A nanobody against a barstar-like domain

The binder covers a helical patch on a barstar (barnase inhibitor) domain-containing protein from Planctomycetota, a surface where exposed aromatic side chains lie among acidic ones. It is a nanobody of 113 residues, numbered sequentially along the chain rather than by an antibody scheme. Every structure and binding effect here is computed, not measured.

Target sequence: MLIRIDARRLTDAAGLHATLSEVLGFPAGYGKNLDALVDCLTHLDDPKAGMTKVHVLPGQVALLVIDHLTGKSAKEAAQVTALLDAVAFVNWRRLEKGQPPVLAVAYDHG

Starting nanobody: QVQLQESGGGLVQAGGSLRLSCAASGNTSSIKMMGWYRQAPGKEREFVAAIMESGFAQYADSVKGRFTISRDNAKNTVYLQMNSLKPEDTAVYYCASIGTEYWGQGTQVTVSS

Backbone model:
């Protein structure tokens, strides 16, 4: 599963959360903070949790591809760091429970 | 080759506070996520709190609102402020460099009723 994230929208936390909510289908009432993001992403392989509209099968990973990444803005870097932190926590918490990782991140620099 | 040294454990009455410290030394540039685990007698080791280099933190539900993890990247030191301590918080607390499998020796925290 490949999911594209537009770095031009990653200028602040509101942009980060709006982008991820749109591409992954987070529920109404999504808290728009990093704890809420971790909670939603942790359940990507569990459709019954109702935390996302986009799902992976057990043992599959969702590949988040960051497009239009410039590497030249501190605001961009802060939001990319927040995303990478959330991904790291999600995968680590799952591995601690004996569950497979569910996320990978790449960028398409071009 | 990372060494982790905990300090700050001890005996405290219920409702009291303690602050644990964990100093990292060696090749610390590879450390992204630091955390605390604890193990009570006869129980499995359990996650307490973790913090990223950025300062983003996660907590076990049993300690949310009572414990605060923080870090000083310049000193390569992570702290766990433990407030409103309960007898069930009694355990050996271990510092860890998460994802790199480095562990401290542990520090005993005992909460008396």
């Amino acid at each position: 599963m490949l999911i594209r994230i537009d770095a031009r929208r990653l200028t602040d936390a509101a942009g980060l959360h709006a982008t991820l909510s749109e591409v992954l289908g987070f529920p109404a009432g999504y808290g728009k903070n990093l704890d809420a993001l971790v909670d939603c992403l942790t359940h990507l392989d569990d459709p019954k949790a109702g935390m996302t509209k986009v799902h992976v099968l057990p043992g599959q990973v969702a590949l988040l591809v960051i497009d239009h990444l410039t590497g030249k803005s501190a605001k961009e870097a802060a939001q990319v760091t927040a995303l990478l932190d959330a991904v790291a926590f999600v995968n680590w918490r799952r591995l601690e429970k004996g569950q497979p990782p569910v996320l990978a991140v790449a960028y398409d620099h071009g | 080759q990372v060494q982790l040294q905990e300090s700050g454990g001890g005996l405290v009455q219920a409702g009291g506070s303690l602050r644990l410290s964990c100093a990292a030394s060696g090749n610390t540039s590879s450390i992204k996520m630091m955390g605390w685990y604890r193990q009570a007698p006869g129980k499995e080791r359990e996650f307490v709190a973790a913090i990223m280099e950025s300062g983003f933190a996660q907590y076990a539900d049993s300690v949310k609102g009572r414990f605060t993890i923080s870090r000083d990247n310049a000193k390569n030191t992570v702290y766990l402020q433990m407030n409103s301590l309960k007898p069930e918080d009694t355990a050996v607390y271990y510092c860890a460099s998460i994802g790199t499998e480095y562990w401290g020796q542990g520090t005993q925290v005992t909460v008396s009723s």

At the outset, the binder's M33, F47, A50 and I98 gather around the target's W92, while its M52, F56 and Q58 meet the target's F89. Along the polar edges, binder S54 hydrogen-bonds to target D85, Q58 to D35 and R93, and Y37 to E96. This design is the current lead until a variant outranks it, and every edit is made in the binder.

The first trial is K32->R/M33->L in CDR1, where K32 has no steady partner and M33 rests against the target's F89 and W92. Here the pair lowers predicted binding. The variant cannot be placed reliably on the target, so the contacts offer no explanation for the cost of such conservative edits.

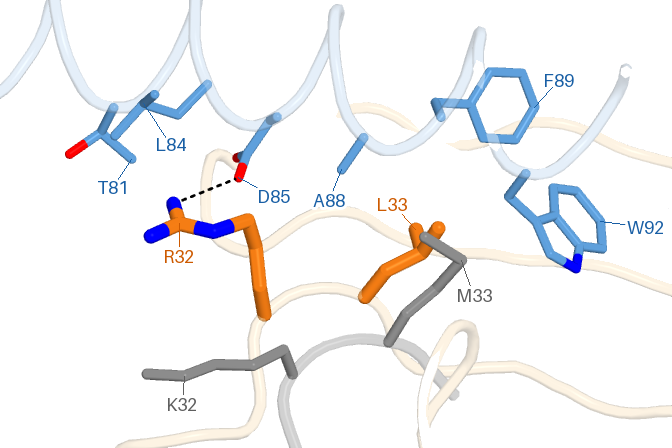
M33->L and K32->R near target D85, F89 and W92, with old side chains in gray, new ones in orange and target residues in blue. Only one of the repeated predictions is pictured each time, with dashes for its possible hydrogen bonds; a bond that most other predictions lack is treated as absent in the text.

Next comes S54->R/A57->W in CDR2. S54 hydrogen-bonds to the target's D85, and A57 only grazes its D35 and F89. This variant's modelled binding is weaker than the current lead's. Its position is uncertain; both side chains grow considerably, and either might crowd the loop.

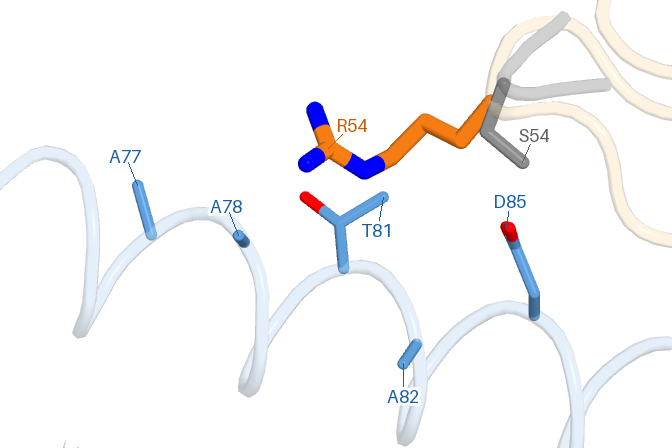
S54->R, laid onto the earlier design's pose, near target T81, A82 and D85.

M52->W/Q58->F/I98->V alters the residue lying against the target's D85 and F89, the one hydrogen-bonded to its D35 and R93, and a CDR3 contact with its W92. The variant is predicted to bind less strongly. No dependable complex emerges, though phenylalanine cannot make the glutamine's hydrogen bonds, and tryptophan may be too large at 52.

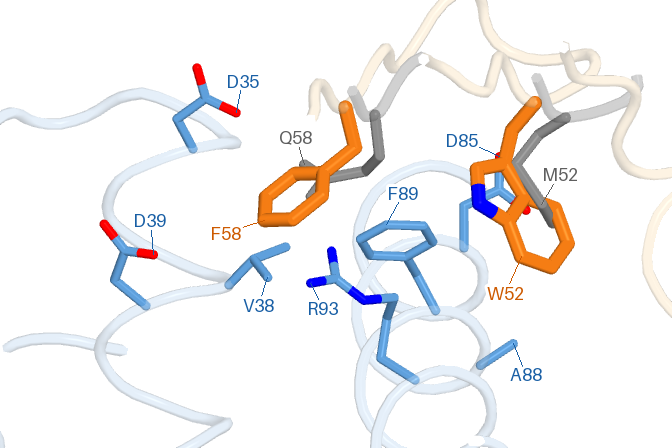
Q58->F and M52->W near target D35, D85, F89 and R93.

In M33->F/F56->Y/I98->V, M33 and I98 start out against the target's W92, with M33 also on F89, while F56 covers its L34, V38, D85 and F89. Once these edits are in, expected affinity is about unchanged, and the current lead stays. F33 moves off W92 toward the target's D85 and A88, V98 keeps W92, and Y56 hydrogen-bonds to its D35. Binder K32 gains a salt bridge to D85 as S54 loses its bond there, so gains and losses may cancel.

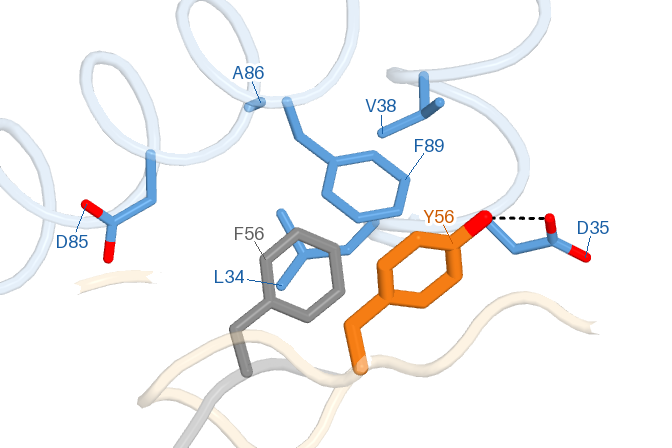
F56->Y near target L34, D35, V38 and F89.

Consider A50->F/Q58->H/I98->M, where A50 and I98 both touch the target's W92 and Q58 bonds to its D35 and R93. The prediction is reduced binding. The geometry is unresolved, but a ring at 50 might occupy space that the target's tryptophan needs.

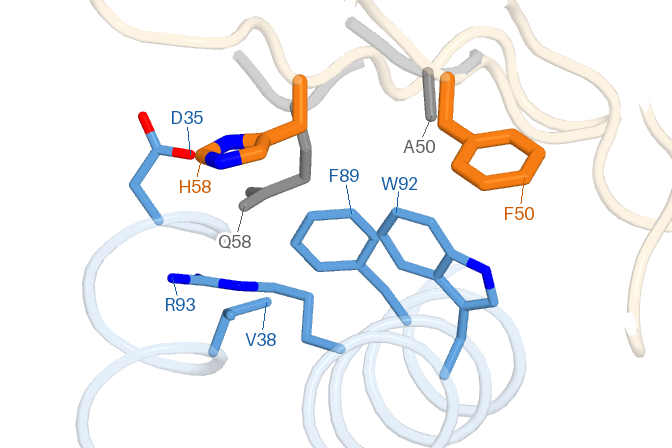
Q58->H and A50->F near target D35, F89, W92 and R93.

K32->R/E53->I/I98->L changes two residues without steady target contacts and the isoleucine against the target's W92. Predicted binding improves greatly, and this variant becomes the current lead. R32 lies along the target's L84 and forms a salt bridge with its D85. I53 meets the target's T81, the backbones of I53 and S54 both hydrogen-bond to D85, and L98 retains W92. Surrounding that aspartate with donors while removing a nearby negative charge plausibly explains the gain, although no edit is isolated.

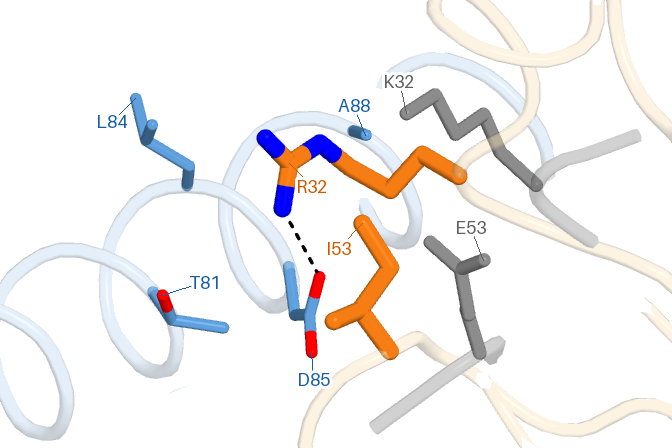
K32->R and E53->I near target T81, L84 and D85.

R32->S/S54->R/F56->Y replaces two partners of the target's D85 and the ring covering its L34, D35, V38 and F89. Here the edits sharply lower computed binding. The model finds no settled arrangement. Serine cannot supply the salt bridge, and an arginine at 54 apparently does not compensate.

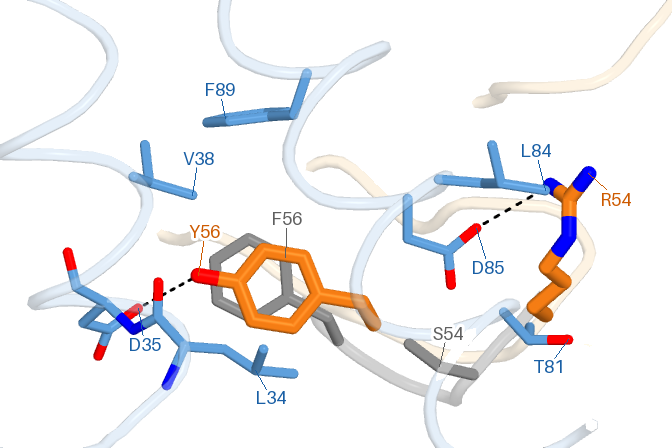
F56->Y and S54->R near target L34, D35, V38 and D85.

With R32->K/S54->V/L98->I, the same two partners of the target's D85 change, along with the leucine on its W92. This variant's predicted binding is far weaker than the current lead's. Its placement is unreliable. Lysine keeps the charge but lacks arginine's broad hydrogen-bonding group, and valine has no hydroxyl, so the grip on D85 may loosen.

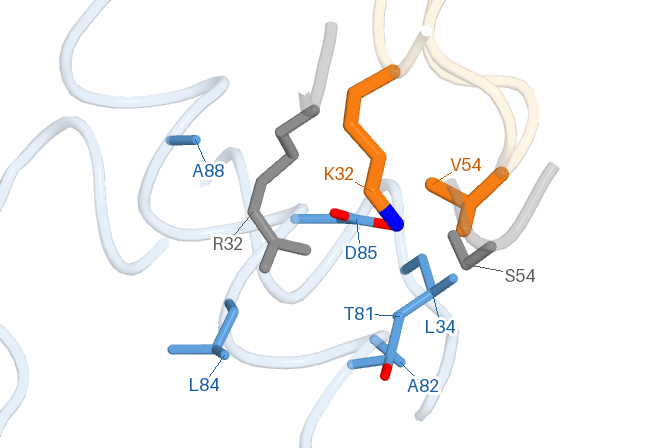
R32->K and S54->V near target T81, L84 and D85.

M33->F/L98->D/G99->A centres on the target's W92, which M33 and L98 touch and G99 brushes; M33 also reaches its A88 and F89. The variant is expected to bind much less strongly. There is no trustworthy structure, but a carboxylate is a poor substitute for leucine against an indole, and losing glycine may strain CDR3.

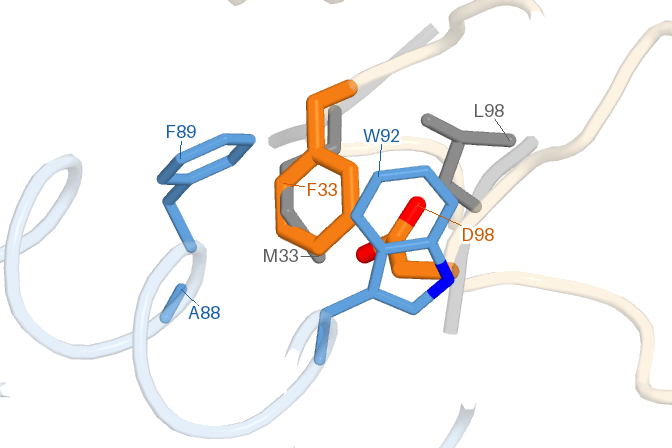
M33->F and L98->D near target A88, F89 and W92.

M33->L/M52->F/G99->Y swaps both methionines flanking the target's F89, plus the glycine at the edge of its W92. With these in the sequence, modelled affinity is far lower. The complex is poorly defined, and the added rings at 52 and 99 may simply not fit.

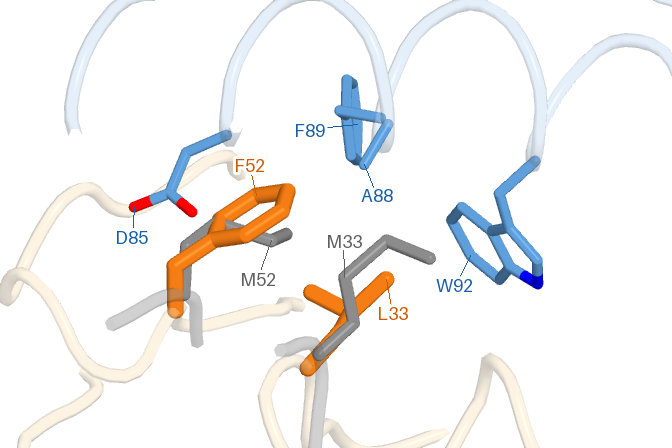
M33->L and M52->F near target D85, F89 and W92.

Now take S29->F/M33->L/I53->R. S29 has no steady contact, M33 spans the target's A88, F89 and W92, and I53 touches its T81 and bonds through the backbone to its D85. The prediction is essentially no change, so the current lead remains. F29 finds no partner, and L33 reproduces the methionine's contacts. R53 makes a salt bridge to D85, but the I53 contacts and binder S54's bonds to D85 disappear, suggesting an exchange of interactions with no net benefit.

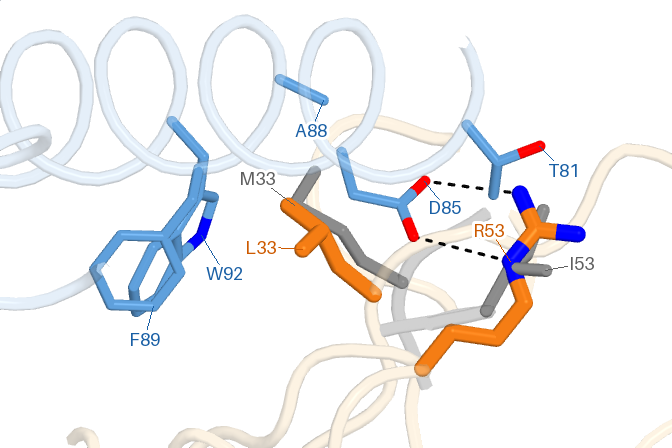
M33->L and I53->R near target T81, D85, F89 and W92.

R32->T/I53->E/L98->Y replaces the salt bridge to the target's D85, the side chain on its T81 and the leucine on its W92. Binding probably deteriorates severely, according to the prediction. No convincing pose results. Removing a positive charge and restoring a negative one beside D85 is a likely contributor.

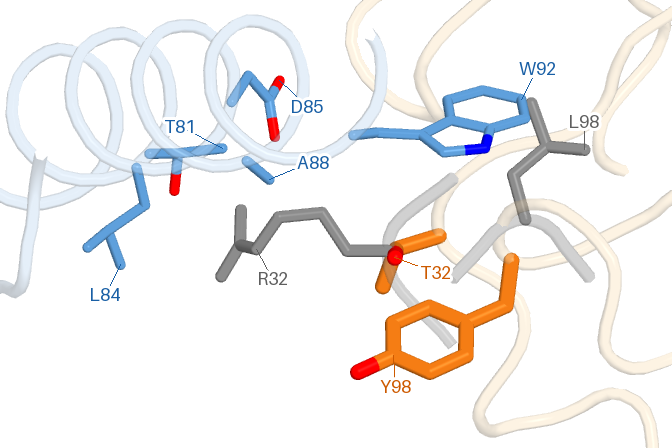
R32->T and L98->Y near target L84, D85 and W92.

R32->L/I53->Y involves just the residues facing the target's T81, L84 and D85. Here the pair greatly lowers predicted binding. The binder's position becomes uncertain. Leucine could still touch L84 but cannot pair with D85, which suggests that hydrophobic contact alone is insufficient at 32, though the tyrosine may share the cost.

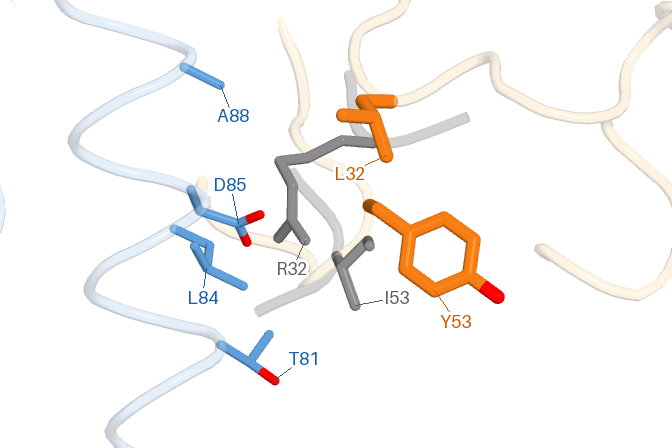
R32->L and I53->Y near target T81, L84 and D85.

In S30->G/M52->A/T100->N, only M52 has steady contacts, with the target's D85 and F89. This variant's computed binding is stronger, and it takes over as the current lead. A52 keeps both contacts, while G30 and N100 stay clear of the target. The binder's R32 now reaches target A88, A50 meets F89 and Y37 hydrogen-bonds to W92, although Q58 loses its bond to D35. A smaller residue at 52 may let the surfaces settle closer, consistent with the poorer variants carrying rings there, but indirect effects from 30 and 100 remain possible.

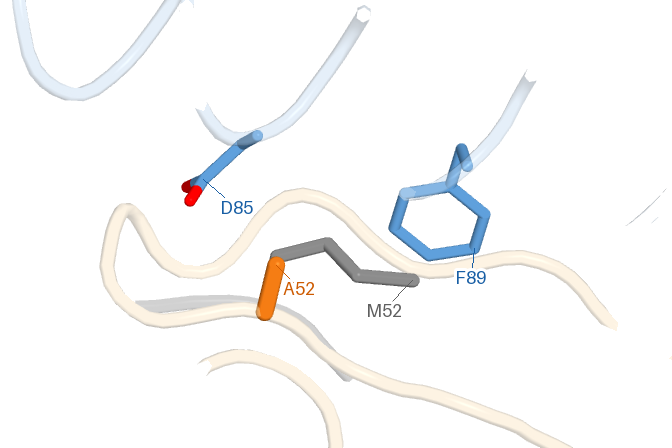
M52->A near target D85 and F89.

M33->L/S54->N changes the methionine across the target's A88, F89 and W92 and the serine bonded to its D85. The variant is predicted to bind more strongly and becomes the current lead. L33 holds the same partners, and binder A50 regains contact with W92. N54 keeps the backbone bond to D85 and lies against it, without the serine's side-chain bond. A snugger fit may be responsible. The binder now carries both R32 and L33, which fared poorly together in the first trial, so their effect seems to depend on their neighbours.

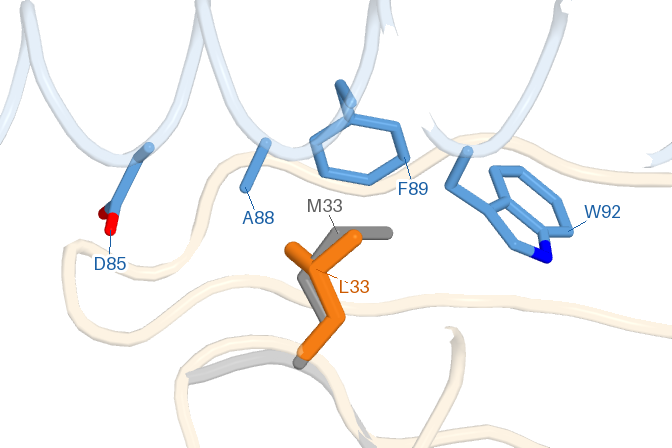
M33->L near target D85, A88, F89 and W92.

I53->N/N54->K alters the residues whose backbones bond to the target's D85, with I53 also touching its T81. Once these are in, expected affinity is much lower. N53 loses T81 and its backbone bond, leaving only a glancing contact with D85. K54 keeps its backbone bond but lies against the target's T81 and A82, forming no salt bridge. A nearby positive charge apparently cannot replace a well-seated loop.

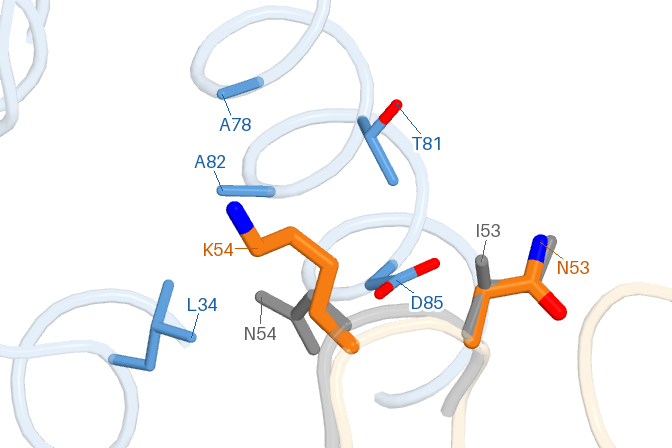
N54->K and I53->N near target T81, A82 and D85.

Then there is I53->Y/F56->Y/L98->F, at residues contacting the target's T81 and D85, its L34, D35, V38 and F89, and its W92, respectively. The prediction is reduced binding, and the current lead stays. All those contacts survive, and Y56 adds a hydrogen bond to D35, so the contacts do not explain the decline.

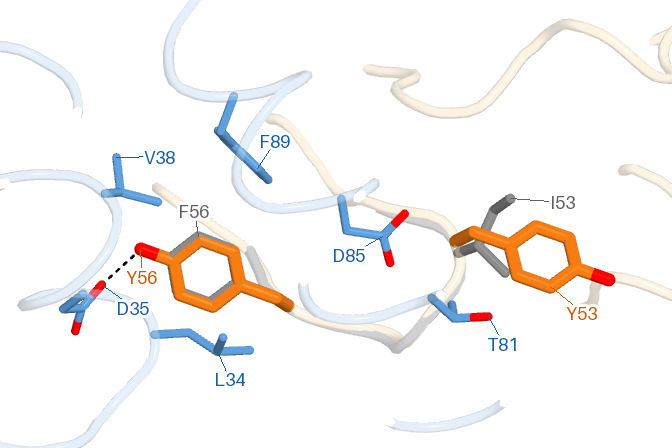
F56->Y and I53->Y near target D35, V38, T81 and D85.

L33->M/I51->A/G99->N restores methionine against the target's A88, F89 and W92, and changes residues that only skim its F89 and W92. Predicted binding deteriorates sharply. The variant has no well-defined placement. Since methionine served at 33 in earlier leads, suspicion falls on 51 and 99, which may support the shapes of their loops.

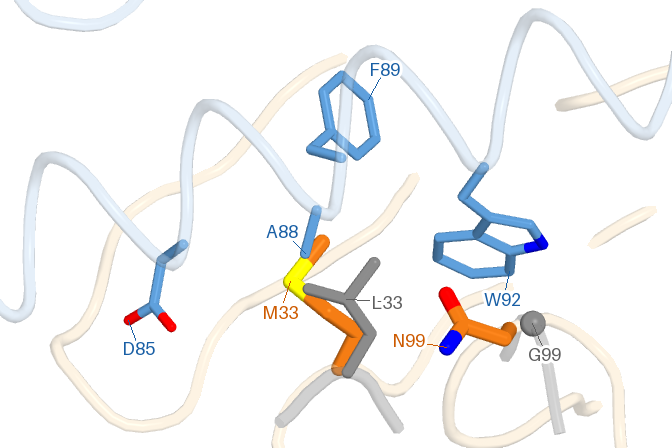
L33->M and G99->N near target A88, F89 and W92.

A50->G/I51->L/G99->V removes the methyl group touching the target's F89 and W92 and alters the same two peripheral residues. Here the edits lower modelled binding by a wide margin. Again the pose is unresolved, and a lost contact or distorted loops could each be responsible.

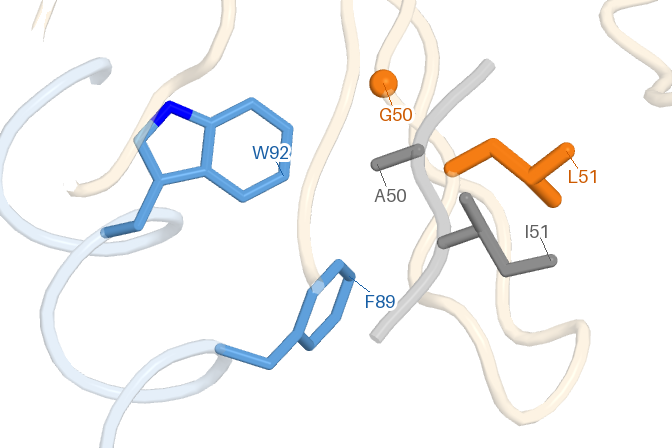
A50->G and I51->L near target F89 and W92.

The best design overall comes from the fifteenth trial and carries S30->G/K32->R/M33->L/M52->A/E53->I/S54->N/I98->L/T100->N. It is predicted to bind far better than the start, with a confidently modelled interface.

Final nanobody: QVQLQESGGGLVQAGGSLRLSCAASGNTSGIRLMGWYRQAPGKEREFVAAIAINGFAQYADSVKGRFTISRDNAKNTVYLQMNSLKPEDTAVYYCASLGNEYWGQGTQVTVSS

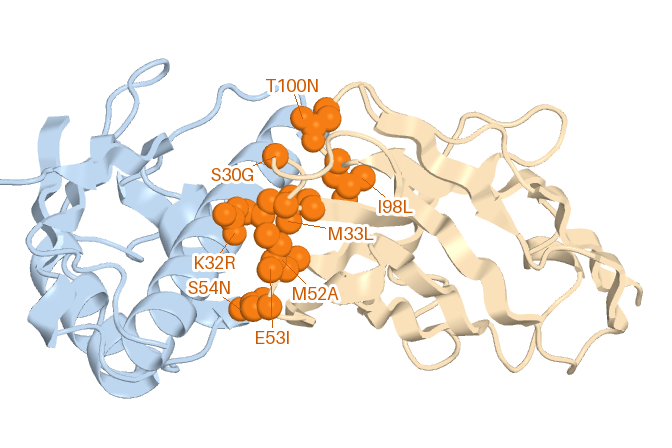
The whole final complex, with the target pale blue, the binder pale orange and the side chains that differ from the start as orange spheres.

The predictions favor a binder that holds the target's D85 while enclosing its F89 and W92. For D85, that means arginine at binder position 32 and backbone hydrogen bonds from 53 and 54, with isoleucine at 53 against the target's T81 and a compact polar residue at 54. For the aromatic pair, they favor leucines at 33 and 98 and small alanines at 50 and 52, supported by the binder's F47 and Q58. Binder F56 covers the target's L34 and V38, and Y37 hydrogen-bonds to its W92 and E96.

They disfavor losing R32, acidic residues at 53 or 98, long basic side chains at 54, rings at 50 or 52, and replacing I51, Q58 or G99. Tyrosine at 56 can add a hydrogen bond, yet no variant carrying it is predicted to improve. Because edits always came in groups, these preferences are inferences from combinations.